Target, a glyoxalase from Cyclobacterium: MYPGSMVCLFMNKNLEASRPILPNLAFPKGMSKEESFQNSVIRPVIKMLHDLLAVHFKHYMATKKLEFSQLSEKEKTNFIESSFNKDMAFRSEIRGLVIGHFSTEEFLLYATMQRGINKRINTILKERISSNRQNFVE

Starting design, a minibinder of 69 residues: DNLSLDELQEQALKELEQLLKEKRRIYAKQANGEPVSDEDMERAQEAFARVMKAFAKVKAKQAELEAAQ

Here is the predicted structure of the unmutated complex.
């Protein structure tokens, strides 16, 4: 691996420049390293990817032969929960969309605390899909 | 210092946040048509070097803890 050159330093410009600056990101005393990484990296990346995640989830439903708009609110909740809890291929795929938009430096840090960060990625993705389910029916 | 793995990871995250801040300052100047100074570039390069040093400490600590098992 080459050391950090000027080319390497800005290789990830498009990824880093496209991320929103989230308002009211505070670092209260006692925030864990995973929570700090979540607020500094995961949440901005997931917000940047919102439209992709919507298209991805619509495609996923189509592969299950489901029309989400025709499900009751309870059925929608159950499907989202089942997808994140029991569908390992879906979980790996959607997490990969997020990790794939980390900068090189962010990935290196992620790799040192991967298990805890994977859990937070999955939680935030589930929250976002659950909170925006009207957007996924069309 | 004899820092824990958690403390070293927290240090690496702080350095990573500083690197991103320096890069965003440069990106904002480029978007506004402002010149990026040599000092802007030096700060970003130094922040990058600090990130790589912090990663090395994390990896060394992980290896140390693994060898002690």
């Amino acid at each position: 691996m080459y050391p950090g050159s000027m080319v390497c330093l800005f290789m990830n410009k498009n990824l880093e420049a496209s991320r929103p600056i989230l308002p009211n990101l505070a670092f209260p005393k006692g925030m864990s390293k995973e929570e700090s990484f979540q607020n500094s990296v995961i949440r901005p990346v997931i917000k940047m990817l919102h439209d992709l995640l919507a298209v991805h989830f619509k495609h996923y439903m189509a592969t299950k032969k489901l029309e989400f708009s025709q499900l009751s609110e309870k059925e929608k909740t159950n499907f989202i929960e089942s997808s994140f809890n029991k569908d390992m291929a879906f979980r790996s795929e959607i997490r990969g969309l997020v990790i794939g938009h980390f900068s090189t430096e962010e990935f290196l840090l992620y790799a040192t605390m991967q298990r805890g960060i994977n859990k937070r990625i999955n939680t935030i993705l589930k929250e976002r899909i659950s909170s925006n389910r009207q957007n996924f029916v069309e | 210092d004899n820092l824990s793995l958690d403390e070293l990871q927290e240090q690496a995250l702080k350095e990573l946040e500083q690197l991103l801040k320096e890069k965003r300052r440069i990106y904002a100047k480029q978007a506004n048509g402002e010149p990026v100074s040599d000092e802007d570039m030096e700060r970003a390069q130094e922040a990058f070097a600090r990130v790589m040093k912090a990663f090395a400490k994390v990896k060394a600590k992980q290896a140390e803890l693994e060898a002690a098992q």

The binder lays two helices across a largely helical site. Its first helix runs from target Lys33, past Phe37 and Ser40, to target Phe10 and Glu16. Its second follows target Met6, Leu9 and the stretch from Glu105 to Thr112, which the first helix also touches. All structures and outcomes here are computed from predictions of the interface, not measured. Each mutant is made from, and compared with, the best design so far, called the reference, and substitutions always refer to binder residues.

Good or bad for binding: Ile26Val? Neither, by the prediction, so the starting design remains the reference. Ile26, late in the first helix, rests against target Phe10. Valine, shorter by one carbon, still reaches that ring, and binder Lys23 now touches it too. The extra carbon appears dispensable.

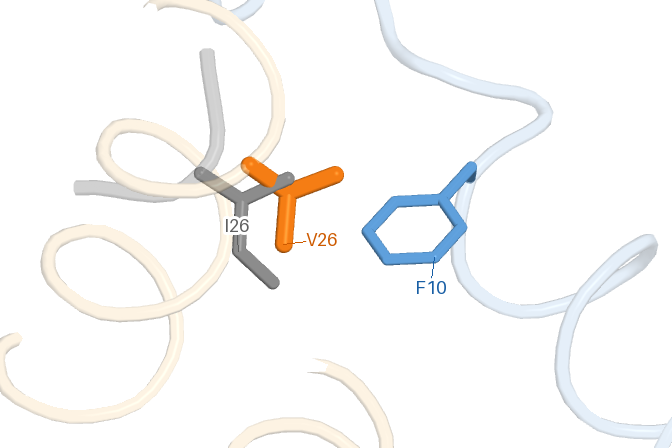
Ile26Val beside target Phe10, with the old side chain in gray, the new one in orange and the target in blue. Throughout, dashed lines are the polar contacts of just the one model drawn; the text counts only contacts that most of the models share.

Does Glu10Ala render the binder less effective at binding the target? No, it is predicted to be about equally effective, and the reference stands. Glu10 on the first helix lies against target Lys33, whereas alanine has no lasting partner. Binder Leu19 also loses touch with target Glu105. Neither contact seems to contribute much here.

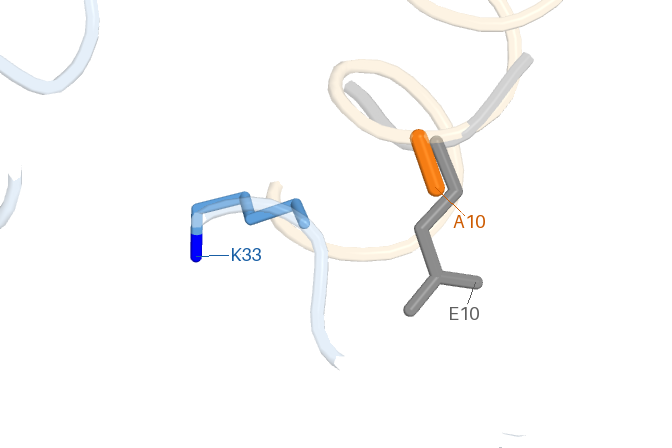
Glu10Ala, shown with target Lys33.

Does Glu17Leu reduce the binder's affinity for the target? No, predicted affinity seems steady, and glutamate stays. Midway along the first helix, leucine gives up a hydrogen bond to target Ser40 but still touches it and reaches target Leu25. Binder Glu10 and Leu13 also meet target Phe27. The added nonpolar contact may roughly repay the lost bond.

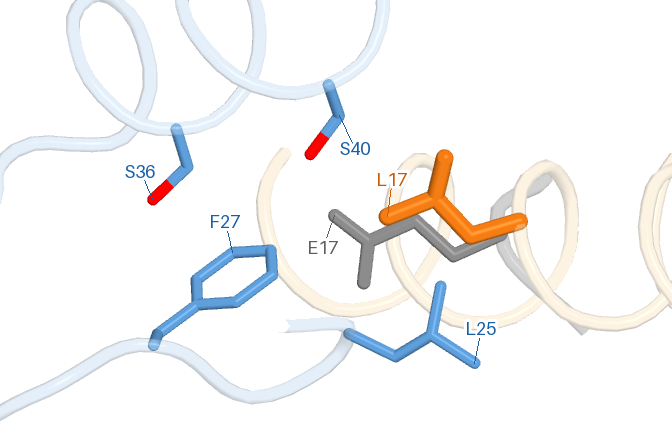
Glu17Leu among target Leu25, Phe27, Ser36 and Ser40.

Is Leu16Ala good or bad for binding? Bad, in the prediction, so leucine is kept. From the middle of the first helix, Leu16 nestles against target Glu105, Glu106 and Leu109. The alanine mutant cannot be placed reliably on the target, so its contacts are unknown. A methyl group is probably too small to cover the target leucine and the carbon stems of the glutamates.

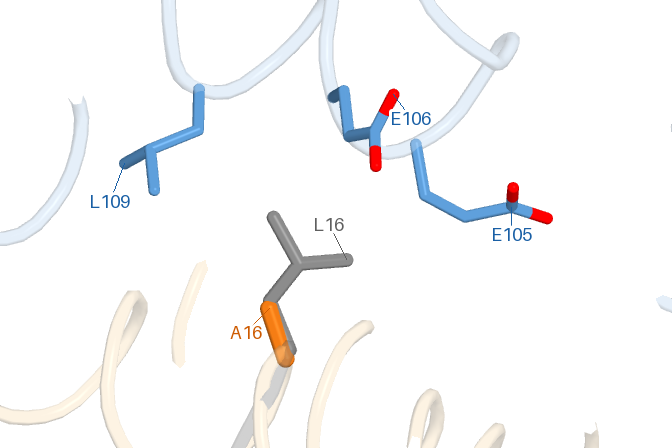
Leu16Ala laid onto the reference's pose, with target Glu105, Glu106 and Leu109.

Does Ala44Gly make the binder less effective? Yes, it is expected to bind less well and is set aside. Ala44 on the second helix only grazes target Leu9, and the mutant has no dependable binding position. So faint a contact hardly explains the result. Glycine's flexibility may instead destabilize the helix.

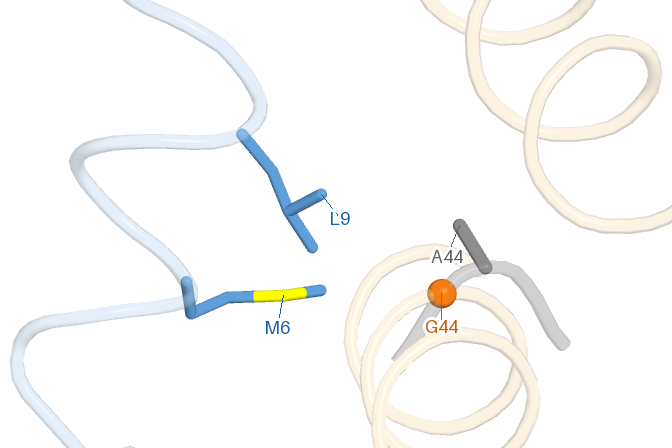
Ala44Gly near target Met6 and Leu9.

Does Tyr27Arg lower affinity for the target? Yes, computed affinity seems to decrease, and tyrosine stays. Near the end of the first helix, Tyr27 lies against target Phe10, Lys13, Glu16 and Ala17 and hydrogen-bonds to that glutamate. With arginine, the complex is uncertain. Although arginine could in principle pair with the glutamate, its flexible chain is probably a poor replacement for a broad ring.

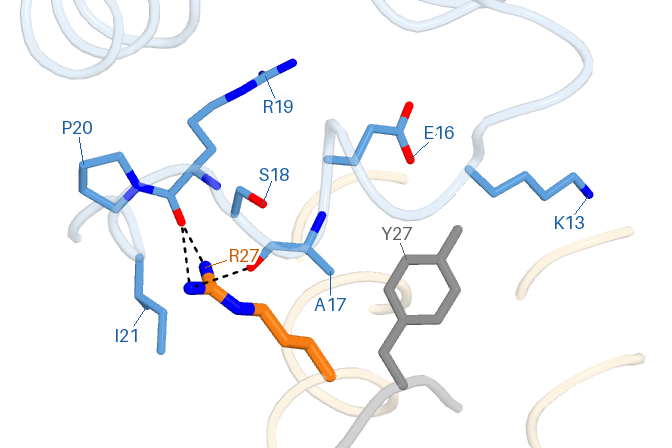
Tyr27Arg with target Lys13 and the stretch from Glu16 to Ile21.

Good or bad for binding: Leu16Val + Tyr27Glu? Bad, as modelled, and neither is carried forward. No trustworthy arrangement of the complex emerges. Valine shortens the side chain that meets target Glu105, Glu106 and Leu109, while glutamate puts a negative charge where tyrosine bonds to target Glu16. Either could hurt, and this mutant cannot separate their effects.

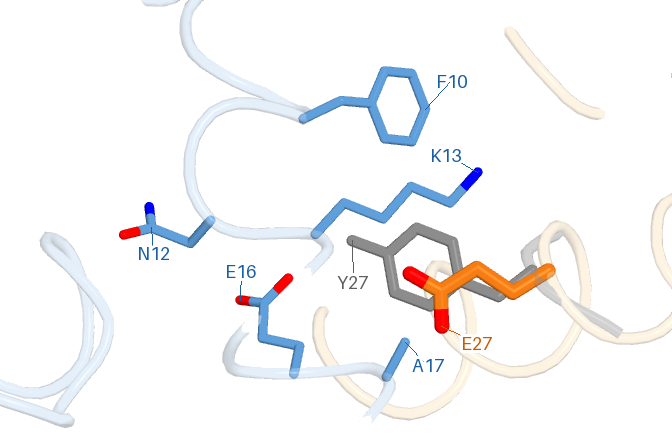
Tyr27Glu in the double mutant, laid onto the reference's pose, with target Phe10, Asn12, Lys13, Glu16 and Ala17.

Does Leu13Phe render the binder less effective? Yes, predicted binding is poorer, and the reference is unchanged. Leu13 on the first helix fits among target Ser36, Phe37 and Leu109, while the mutant finds no convincing placement. Phenylalanine is also hydrophobic, so the likely trouble is a ring too bulky for the space.

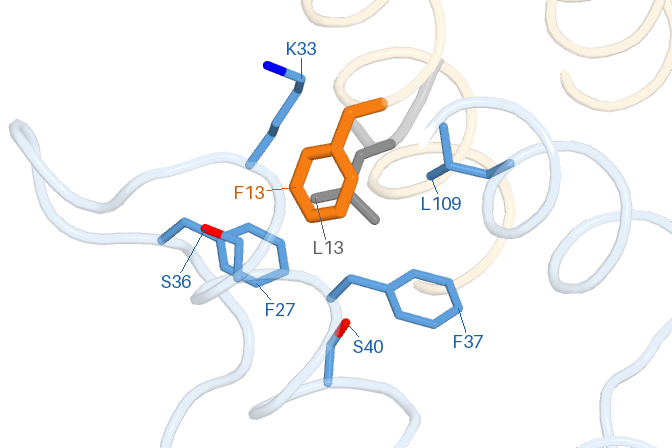
Leu13Phe among target Phe27, Lys33, Ser36, Phe37, Ser40 and Leu109.

Does Leu20Ile reduce the binder's affinity? No, predicted affinity seems to increase, and this mutant becomes the reference. Leu20 on the first helix leans on target Glu16, whereas isoleucine just brushes target Ser40, Val41 and Glu106. Nearby, binder Ala12 gains contact with target Leu109, binder Leu13 with target Met113, and binder Leu16 with target Phe37. Binder Leu13 and Phe55 part from target Ser36 and Glu105, respectively. Since isoleucine itself touches so little, the benefit may lie in how the helix settles.

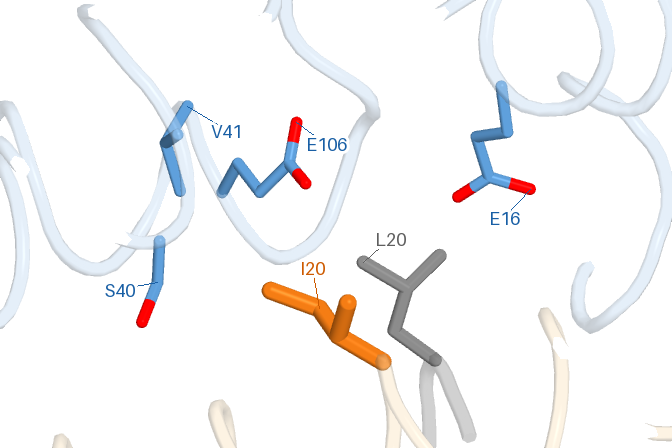
Leu20Ile with target Glu16, Ser40, Val41 and Glu106.

Is Gln9Glu good or bad for binding? Very bad, according to the prediction, so glutamine remains. Early in the first helix, Gln9 lies along target Lys33 and hydrogen-bonds to both the backbone and the side chain of target Thr112. The mutant's position is unresolved. Glutamate has almost the same shape but adds a charge and lacks the amide's hydrogen-bond donor, which suggests that donating a bond matters here.

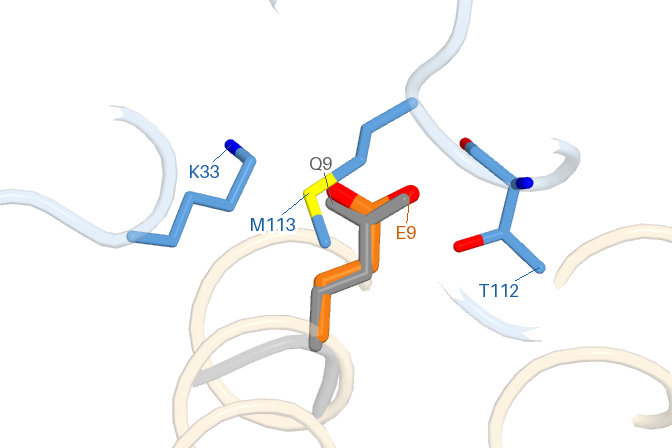
Gln9Glu laid onto the reference's pose, with target Lys33, Thr112 and Met113.

Does Phe48Arg leave the binder less effective? No, it is predicted to be more effective, and Arg48 joins Ile20 in the reference. Phe48 on the second helix touches target Met6, Leu9 and Glu105. Arginine keeps the latter two and forms a salt bridge with Glu105. That pairing plausibly outweighs the losses elsewhere: binder Lys23 gives up its hydrogen bond to the backbone of target Leu9 and its packing against target Glu16, and binder Gln30 its bond to target Lys13.

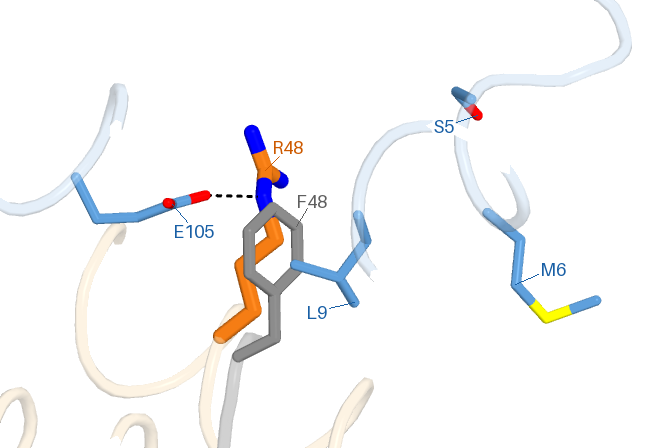
Phe48Arg with target Ser5, Met6, Leu9 and Glu105.

Does Gln62His reduce affinity for the target? Yes, computed affinity seems to fall sharply, and histidine is not adopted. Late in the second helix, Gln62 rests on target Thr112 and hydrogen-bonds to its backbone. Histidine holds no steady contact, perhaps because its shorter, stiffer side chain cannot reach. A new bond from binder Arg24 to the backbone of target Pro20 evidently does not compensate.

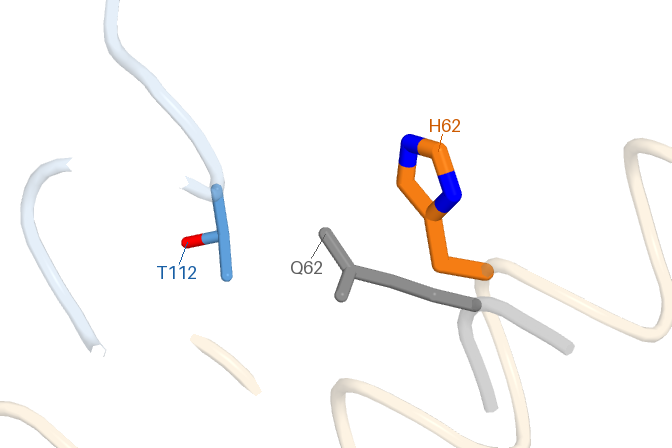
Gln62His beside target Thr112.

Good or bad for binding: Leu13Val? Good, as modelled, and Val13 enters the reference alongside Ile20 and Arg48. Leucine at this stage touches target Lys33, Phe37 and Met113, while valine touches target Ser36 and Met113. Binder Gln9 loses a hydrogen bond to target Thr112, binder Glu17 loses one to target Ser36, and binder Ile26 leaves target Phe10. These contacts do not explain the gain, though the result with phenylalanine also suggests that room is limited.

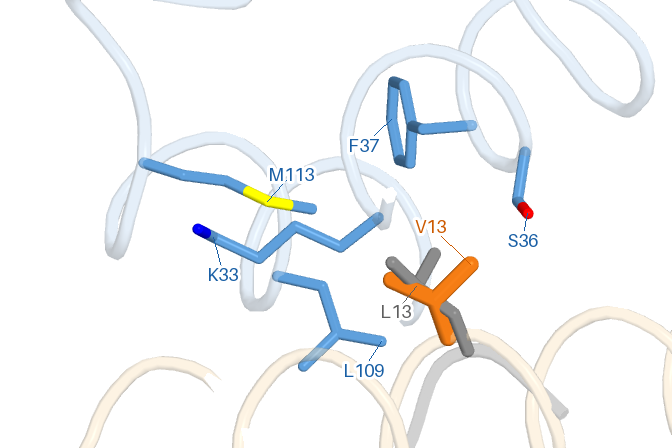
Leu13Val among target Lys33, Ser36, Phe37, Leu109 and Met113.

Does Leu16Asn + Ile20Tyr make the binder less effective? Yes, weaker binding is predicted, and the pair is dropped. Leu16 touches target Phe37, Glu105, Glu106 and Leu109, but polar asparagine retains only Leu109. At position 20, tyrosine trades contact with target Ser40 for target Glu16 and Arg19, hydrogen-bonding to the glutamate's backbone. Lost hydrophobic packing at position 16 would fit the alanine result, but tyrosine's share cannot be isolated.

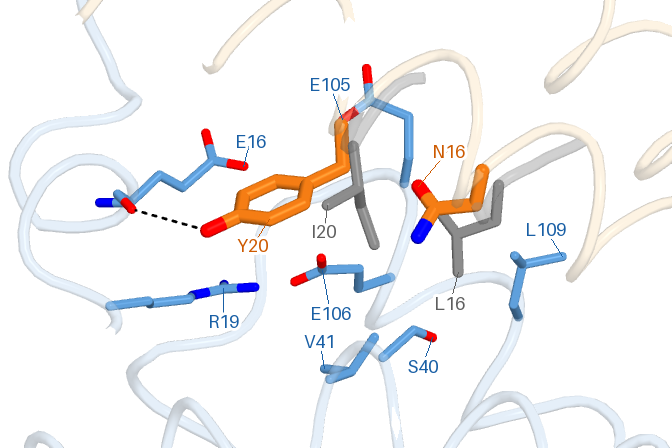
Leu16Asn + Ile20Tyr with target Glu16, Arg19, Ser40, Val41, Glu105, Glu106 and Leu109.

Does Leu19Pro lower the binder's affinity? Yes, predicted affinity seems to drop steeply, so leucine stays. Leu19 lies against target Glu105, and proline keeps no stable contact. Among other shifts, binder Glu17 and Tyr27 lose hydrogen bonds to target Ser40 and Glu16, respectively. Proline lacks the backbone hydrogen that a helix needs, so it probably distorts the first helix in the middle of the interface.

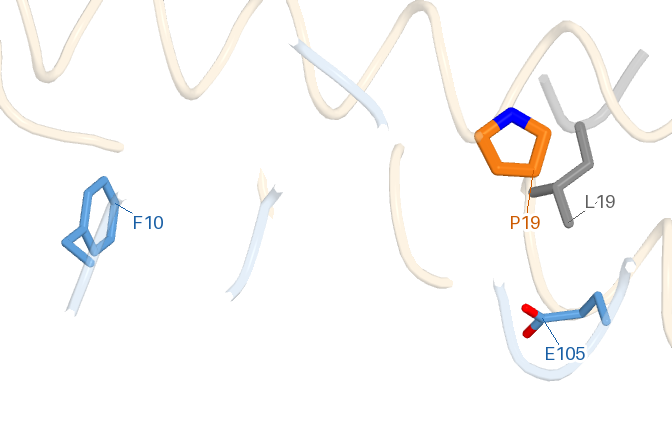
Leu19Pro with target Phe10 and Glu105.

Is Met41Ala good or bad for binding? Neither, in the computed comparison, and the reference keeps methionine. Early in the second helix, Met41 touches target Met6, Val7 and Phe10, while alanine has no consistent partner. Binder Glu17 moves its hydrogen bond from target Ser40 to Ser36, and binder Tyr27 loses its bond to target Glu16. The methionine's patch appears to add little, despite its hydrophobic character.

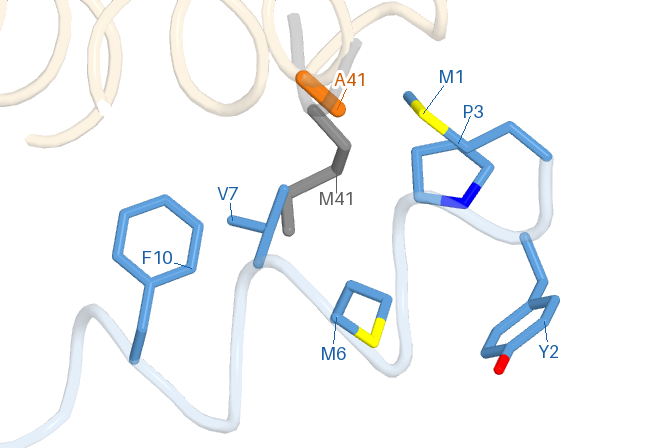
Met41Ala near target Met1, Tyr2, Pro3, Met6, Val7 and Phe10.

Does Leu16Phe render the binder less effective? Yes, it is predicted to be far less effective, and leucine is retained. Leu16 sits among target Phe37, Glu105, Glu106 and Leu109, but with phenylalanine no reliable complex is found. Since alanine also does worse, this spot seems to require a particular size and shape as well as hydrophobicity.

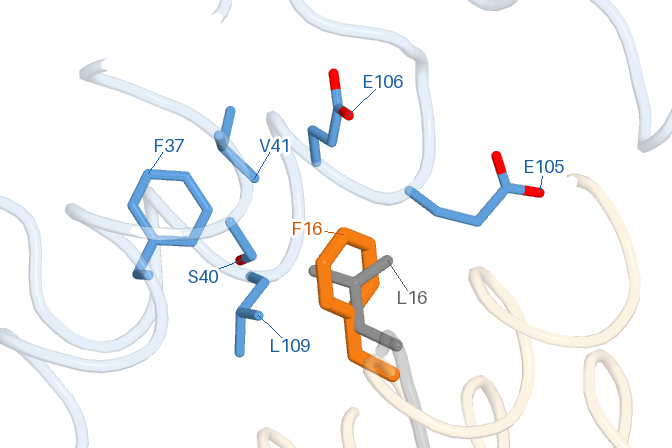
Leu16Phe among target Phe37, Ser40, Val41, Glu105, Glu106 and Leu109.

Does Glu17Ile + Gln62Met reduce affinity for the target? No, predicted affinity seems to increase, and both enter the reference. Isoleucine exchanges a hydrogen bond to target Ser40 for packing against target Leu25, Ala26, Phe27 and Ser40. Methionine rests on target Thr112 in place of glutamine's backbone bond. Binder Glu10 and Val13 also reach target Phe27, the valine leaving target Ser36, and binder Gln9 meets target Met113. Better coverage of the hydrophobic loop may help, but neither substitution is tested alone, and the similar Glu17Leu is neutral in the starting design.

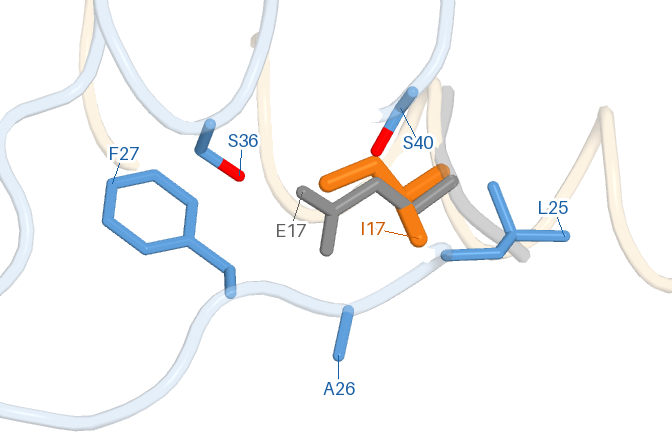
Glu17Ile with target Leu25, Ala26, Phe27, Ser36 and Ser40.

The best design overall carries Leu13Val + Glu17Ile + Leu20Ile + Phe48Arg + Gln62Met. It ranks far above the start in predicted binding, and its interface is modelled with confidence.

Its sequence is: DNLSLDELQEQAVKELIQLIKEKRRIYAKQANGEPVSDEDMERAQEARARVMKAFAKVKAKMAELEAAQ

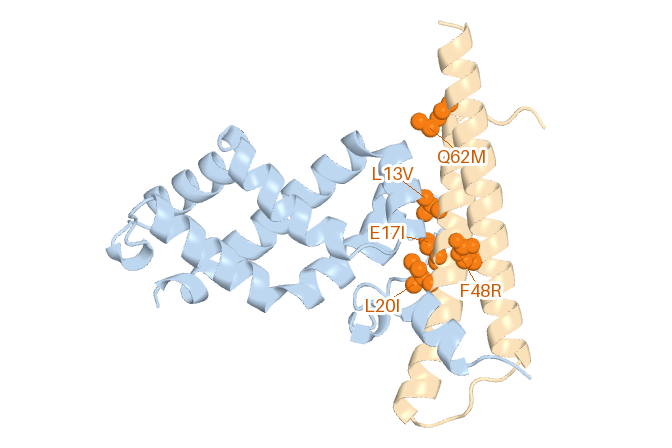
The whole final complex, with the target in pale blue, the binder in pale orange and side chains that differ from the start as orange spheres.

For this target, the predictions favor a first helix with a closely fitted aliphatic face. Binder position 16 prefers leucine against target Phe37, Glu105, Glu106 and Leu109. Position 13 does best with compact valine and position 20 with isoleucine. Isoleucine at 17 covers the target loop from Leu25 to Phe27 and is favored together with methionine at 62. Flanking this face, the predictions favor glutamine at 9, bonding to the backbone of target Thr112, and tyrosine at 27, lying against target Glu16 and Ala17.

On the second helix, they favor arginine at 48 to pair with target Glu105, and a long, flexible side chain at 62 that stays in contact with target Thr112. Binder positions 10, 26 and 41 tolerate the smaller residues tried. The changes predicted to weaken binding, and so best avoided, are phenylalanine at 13 or 16, alanine at 16, glutamate at 9, arginine at 27, histidine at 62, and the helix-disrupting proline at 19 and glycine at 44.